# A nanobody against the helix and strand surface of acylphosphatase

The target was acylphosphatase from Desulfurispirillum indicum: MQTLCYIVRGKVQGVGFRYFVHGVAQAMGIAGTVENLPDGSVRIYACLDEADQATFKARVAAGPPLSRVDEIEERKVQAHAFEGFRIVG

The starting binder was a 120-residue nanobody: QVQLQESGGGLVQAGGSLRLSCAASGSISSFDIMGWYRQAPGKQRELVAHSILGDYTNYADSVKGRFTISRDNAKNTVYLQMNSLKPEDTAVYYCNARKVGTNTRNINYWGQGTQVTVSS

The site combined a helical stretch of the target, from Ala54 to Ala62, with an acid-rich strand, from Val69 to Glu74. The binder's CDR1 and CDR2 loops lay against the helix, while CDR3 reached both helix and strand. Numbering runs sequentially along each chain, without an antibody scheme. All structures and effects on binding were computed, not measured.

## CDR2 against the helix

The first mutant, L53I, changed a CDR2 leucine that packed against the target's Thr55 and Ala58. Following L53I, the complex showed greatly improved predicted binding. Ile53 kept both contacts and added the target's Ala54, while the binder's Tyr56 now also reached Thr55. Isoleucine branches nearer the backbone than leucine, which probably suited these small helix residues. L53I was carried forward.

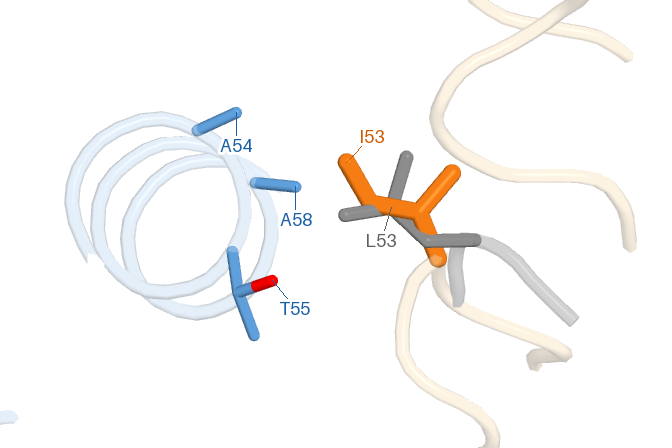
L53I beside target Ala54, Thr55 and Ala58, with the old side chain gray, the new one orange and target residues blue. The close-ups each come from a single predicted structure, whose polar contacts are dashed; the text goes by what most predictions agree on, which may be fewer bonds.

## CDR3 across helix and strand

T104S and N106S were made together. The binder's Thr104 only grazed the target's Glu71 and Ile72, whereas Asn106 packed against Asp70 and hydrogen-bonded to the backbones of Val69 and Asp70. This mutant was predicted to bind far less tightly than the running best. Ser104 stayed marginal, and Ser106 kept only the backbone bond to Asp70. The losses at 106 were a plausible cause, though the pair could not isolate it.

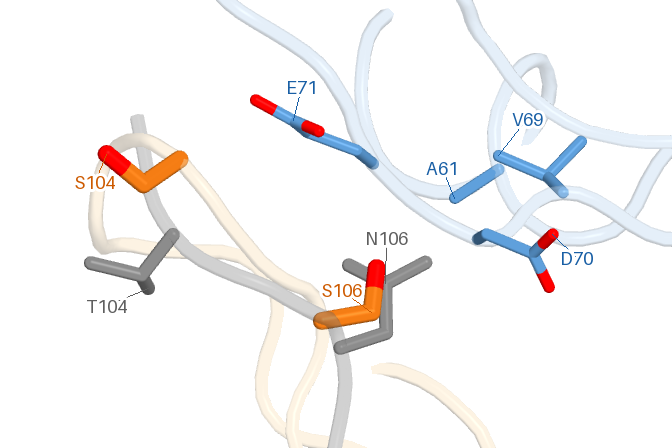
T104S and N106S with target Ala61, Val69, Asp70 and Glu71.

The next mutant paired V100I, at a valine resting on the target's Lys57 and Ala61, with T104V at the lightly touching threonine. The pair left the nanobody a weaker binder in the model. Both positions kept their partners, and the binder's Thr102 even gained packing against the target's Glu74, so the contacts did not explain the decline.

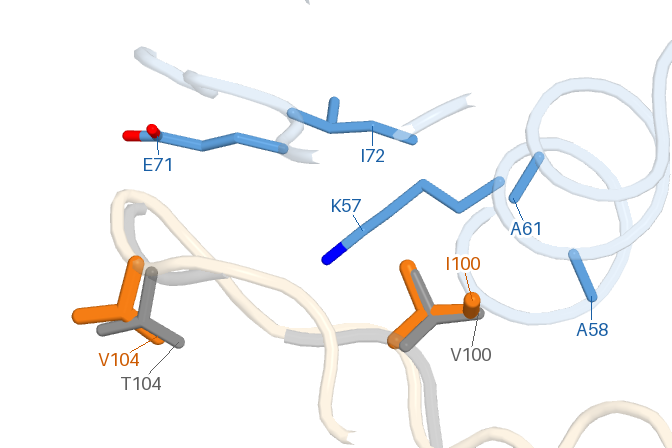
V100I and T104V with target Lys57, Ala58, Ala61, Ile72 and Glu71.

N103H replaced an asparagine that hydrogen-bonded to the target's Glu74 backbone and paired, backbone to backbone, with Ile72. The mutant's predicted binding fell short of the running best. His103 retained the Glu74 bond and packed against that residue, but the Ile72 bond disappeared. The bulkier ring may have shifted the loop along the strand.

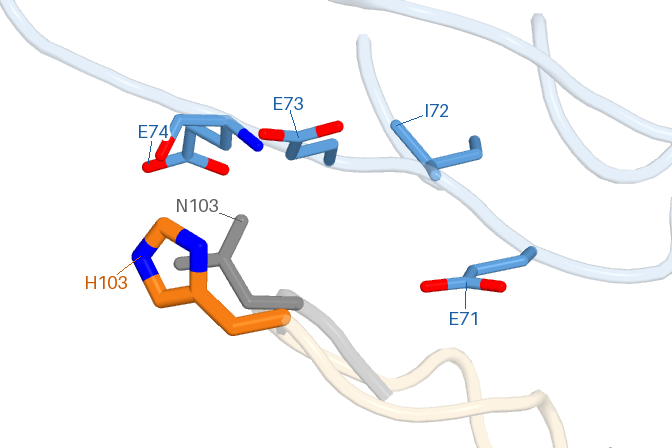
N103H beside target Glu71, Ile72, Glu73 and Glu74.

## The helix rim and the CDR3 loop

Y56F removed the hydroxyl from a CDR2 tyrosine lying against the target's Thr55 and Arg59. Following Y56F, predicted binding was essentially unchanged. Phe56 made the same contacts, suggesting that the ring did the work and the hydroxyl added little. The running best kept tyrosine.

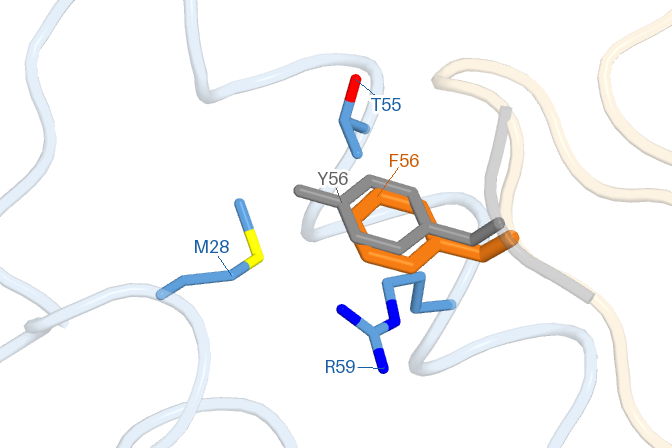
Y56F with target Met28, Thr55 and Arg59.

Y56D and T104E put acids in place of that ring and of the threonine skimming the target's Glu71 and Ile72. The mutant was expected to bind much less tightly than the running best, and it could not be placed reliably on the target. Aspartate lacks the ring's packing surface, and glutamate might be repelled by the acidic strand. Either or both could have been responsible.

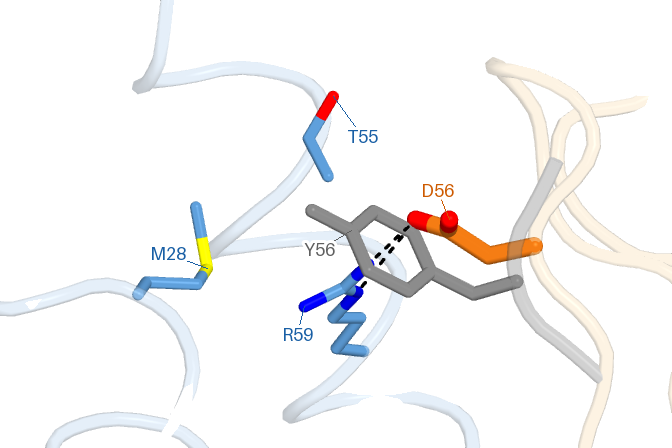
Y56D with target Met28, Thr55 and Arg59.

N103R returned to the asparagine bonded to the target's Ile72 and Glu74 backbones. It left the nanobody a far weaker predicted binder, with no dependable binding geometry. Although arginine complements nearby glutamates in charge, this result and N103H together suggested that a compact side chain mattered more here.

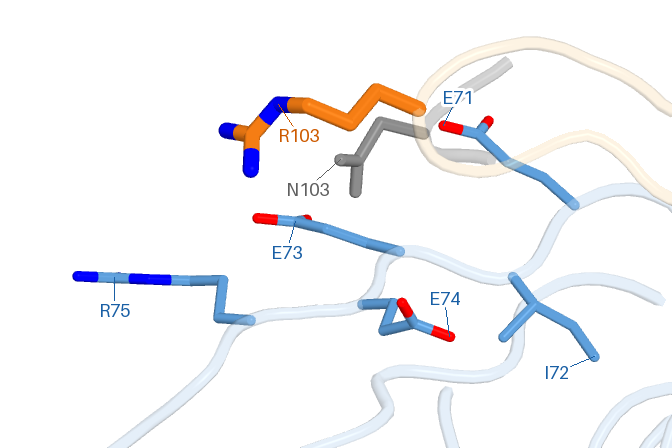
N103R with target Glu71, Ile72, Glu73, Glu74 and Arg75.

V100P changed the valine covering the target's Lys57 and Ala61. Its computed binding lagged far behind the running best, and the model settled on no trustworthy arrangement. Proline restricts the backbone and lacks an amide hydrogen, so it may have distorted CDR3.

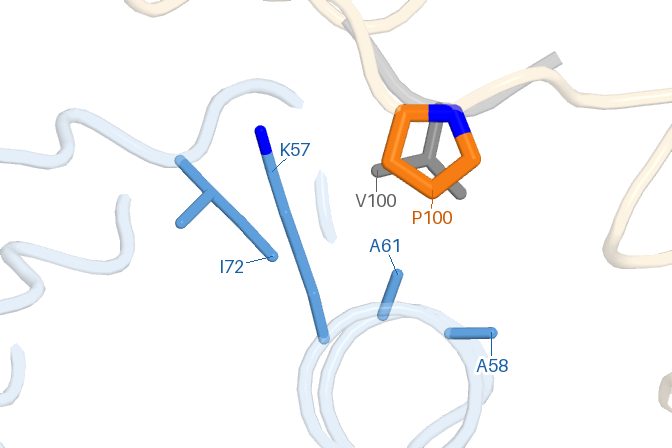
V100P with target Lys57, Ala58, Ala61 and Ile72.

## CDR3 beside the target's Asp70

N106D exchanged amide for acid at the residue that packed against the target's Asp70 and bonded to the Val69 and Asp70 backbones. Following N106D, predicted binding was severely impaired, and the binder's position became uncertain. Aspartate closely matches asparagine in size, but it lacks the side-chain hydrogen-bond donor and would probably repel Asp70.

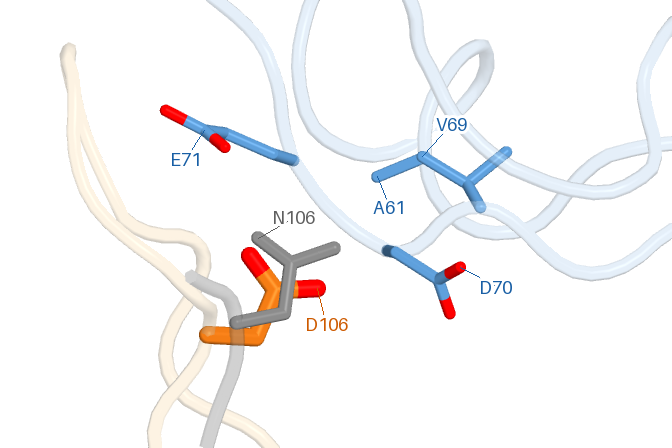
N106D with target Ala61, Val69, Asp70 and Glu71.

N106I put a hydrophobic side chain at the same position beside Val69 and Asp70. This mutant was predicted to bind more tightly than the running best. Ile106 gave up the Val69 hydrogen bond, kept the Asp70 backbone bond, and packed against Val69, Asp70 and Ile72. Nonpolar packing apparently served better than the amide.

The loop's other contacts also shifted. The binder's Gly101 gained a backbone hydrogen bond to the target's Lys57, and Thr104 packed against Glu71 and paired with the Ile72 backbone. The binder's Thr102 lost its bond to Lys57, and Asn103 lost both strand bonds. N106I joined L53I in the running best.

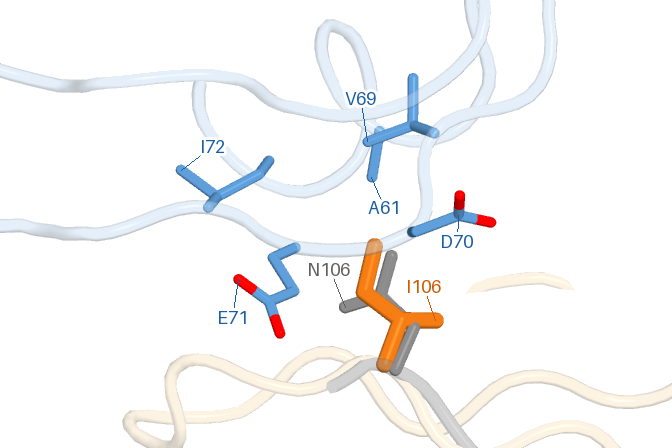
N106I with target Ala61, Val69, Asp70, Glu71 and Ile72.

## The flanks of CDR2 and CDR3

D55G and N58D altered two CDR2 positions. The binder's Asp55 had no consistent target contact, and Asn58 merely brushed the target's Phe20, Ala62 and Gly63. The pair left the nanobody a stronger predicted binder, although neither new residue touched the target steadily.

In CDR3, Thr102 regained its bond to the target's Lys57 and packed against Glu74, and Asn103 recovered its Glu74 backbone bond. Thr104 lost its Ile72 bond and its packing against Glu71 and Glu73. The benefit may have been indirect, perhaps through loop shape, and could not be assigned to either mutation. Both were carried forward.

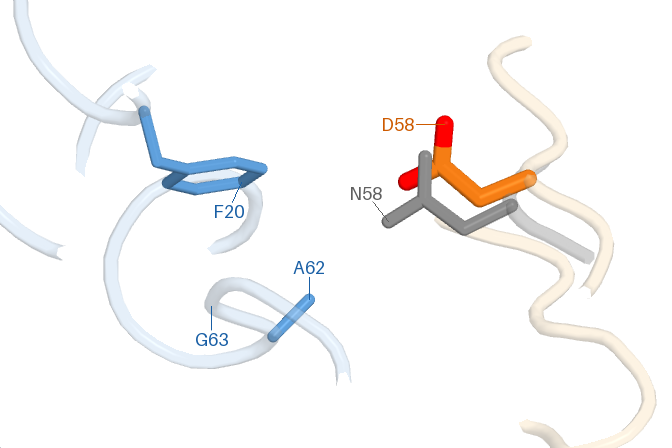
N58D with target Phe20, Ala62 and Gly63.

Y56E and T104H replaced the ring on the target's Thr55 and Arg59 and the threonine again just grazing Glu71 and Ile72. The mutant greatly underperformed the running best in predicted binding and gave no reliable complex. As with Y56D, losing the ring was a plausible cause, but a simultaneous change at 104 again prevented a firm assignment.

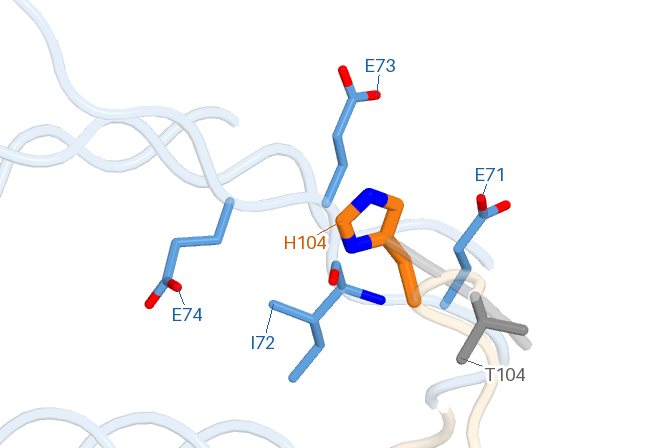
T104H with target Glu71, Ile72, Glu73 and Glu74.

I106S shortened the isoleucine, which by then packed against the target's Val69 and Asp70 and bonded to the Asp70 backbone. Following I106S, the complex showed impaired predicted binding. Ser106 kept only the backbone bond. The binder's Asn103 regained its Ile72 bond, while Gly101 lost its bond to Lys57. Serine was probably too small to cover this part of the strand.

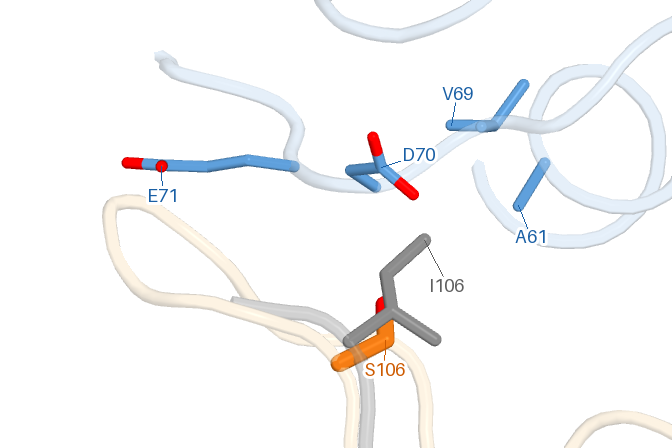
I106S with target Ala61, Val69, Asp70 and Glu71.

## The alanine patch and the strand edge

H50I changed a CDR2 histidine resting against the target's Ala62. The mutant was predicted to bind less tightly than the running best. Ile50 scarcely reached Ala62. Elsewhere, the binder's Ile106 gained packing against Ile72, and Thr102 lost packing against Glu74. The flat ring seemed to meet the alanine better than a branched chain did.

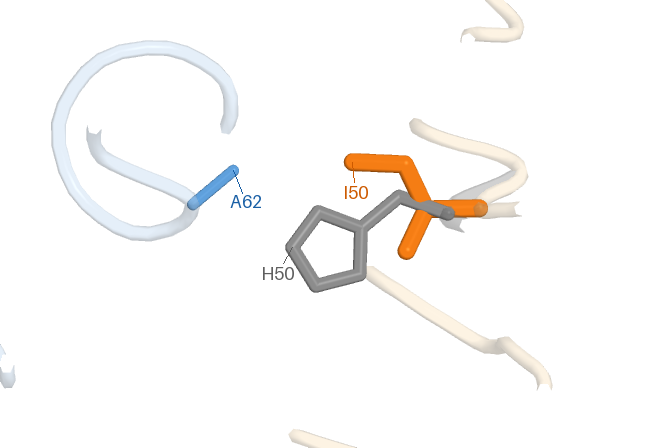
H50I beside target Ala62.

I33L changed the CDR1 isoleucine spanning the target's Ala58, Ala61 and Ala62. It left the nanobody a much weaker binder in the model. Leu33 reached only Ala62. The binder's Thr102 and Asn103 lost their contacts with Lys57 and Glu74, while Thr104 engaged Glu71, Ile72 and Glu73. As at position 53, branching near the backbone probably fitted the shallow helix surface better.

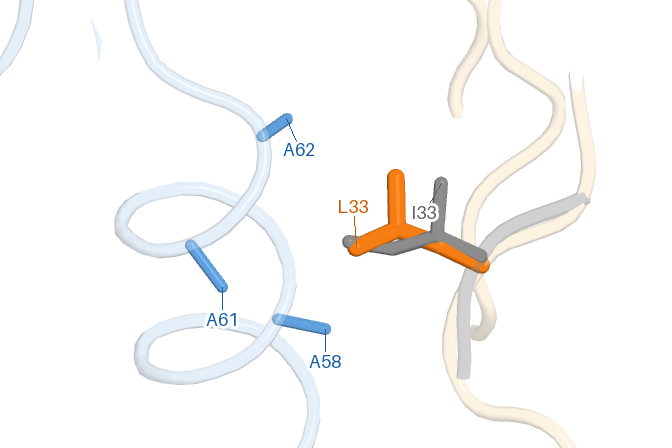
I33L with target Ala58, Ala61 and Ala62.

I106D replaced the isoleucine lying against the target's Val69 and Asp70. Its predicted binding fell far below the running best, with no credible placement on the target. Like N106D, it probably suffered from putting negative charge beside Asp70, and it also removed hydrophobic surface.

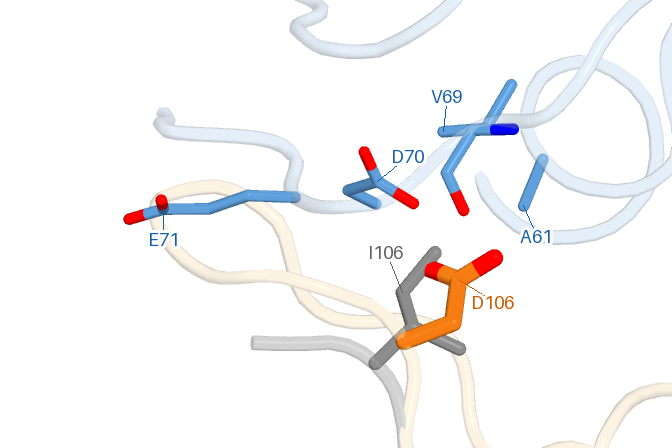
I106D laid onto the earlier design's pose, with target Ala61, Val69, Asp70 and Glu71.

## What this target favored

The best design carried L53I, D55G, N58D and N106I. It had a confidently modelled interface and far better predicted binding than the starting nanobody.

Its sequence was: QVQLQESGGGLVQAGGSLRLSCAASGSISSFDIMGWYRQAPGKQRELVAHSIIGGYTDYADSVKGRFTISRDNAKNTVYLQMNSLKPEDTAVYYCNARKVGTNTRIINYWGQGTQVTVSS

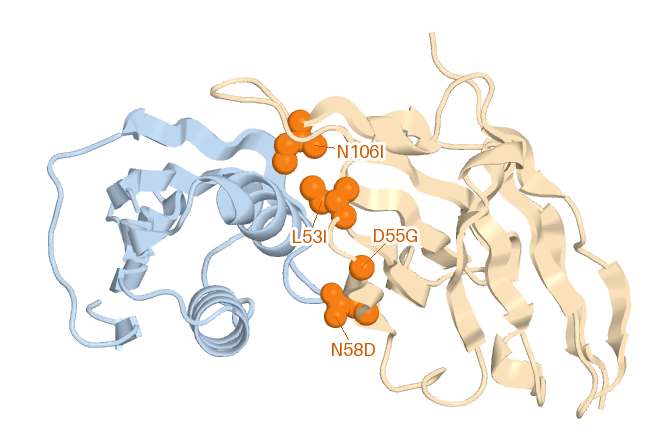
The whole final complex, with the target pale blue, the binder pale orange and side chains differing from the start as orange spheres.

Against the target's alanine-rich helix, the predictions favored closely fitting side chains: isoleucine over leucine at binder positions 33 and 53, histidine over isoleucine at 50, and either tyrosine or phenylalanine at 56. The binder's Ile52 and Val100 added packing, and Arg98 bonded to the target's Ala61 backbone, though 52 and 98 were never varied. Gly55 and Asp58 in the binder were favored only as a pair.

Along the acidic strand, the predictions favored hydrophobic Ile106 against the target's Val69 and Asp70, and compact Asn103 at the Glu74 backbone, with the binder's Gly101 and Thr102 bonding to Lys57 on the helix. They disfavored aspartate or serine at 106, larger residues at 103 and proline at 100. Acids at 56 and replacements for Thr104 also looked unpromising, but were tested only alongside other mutations.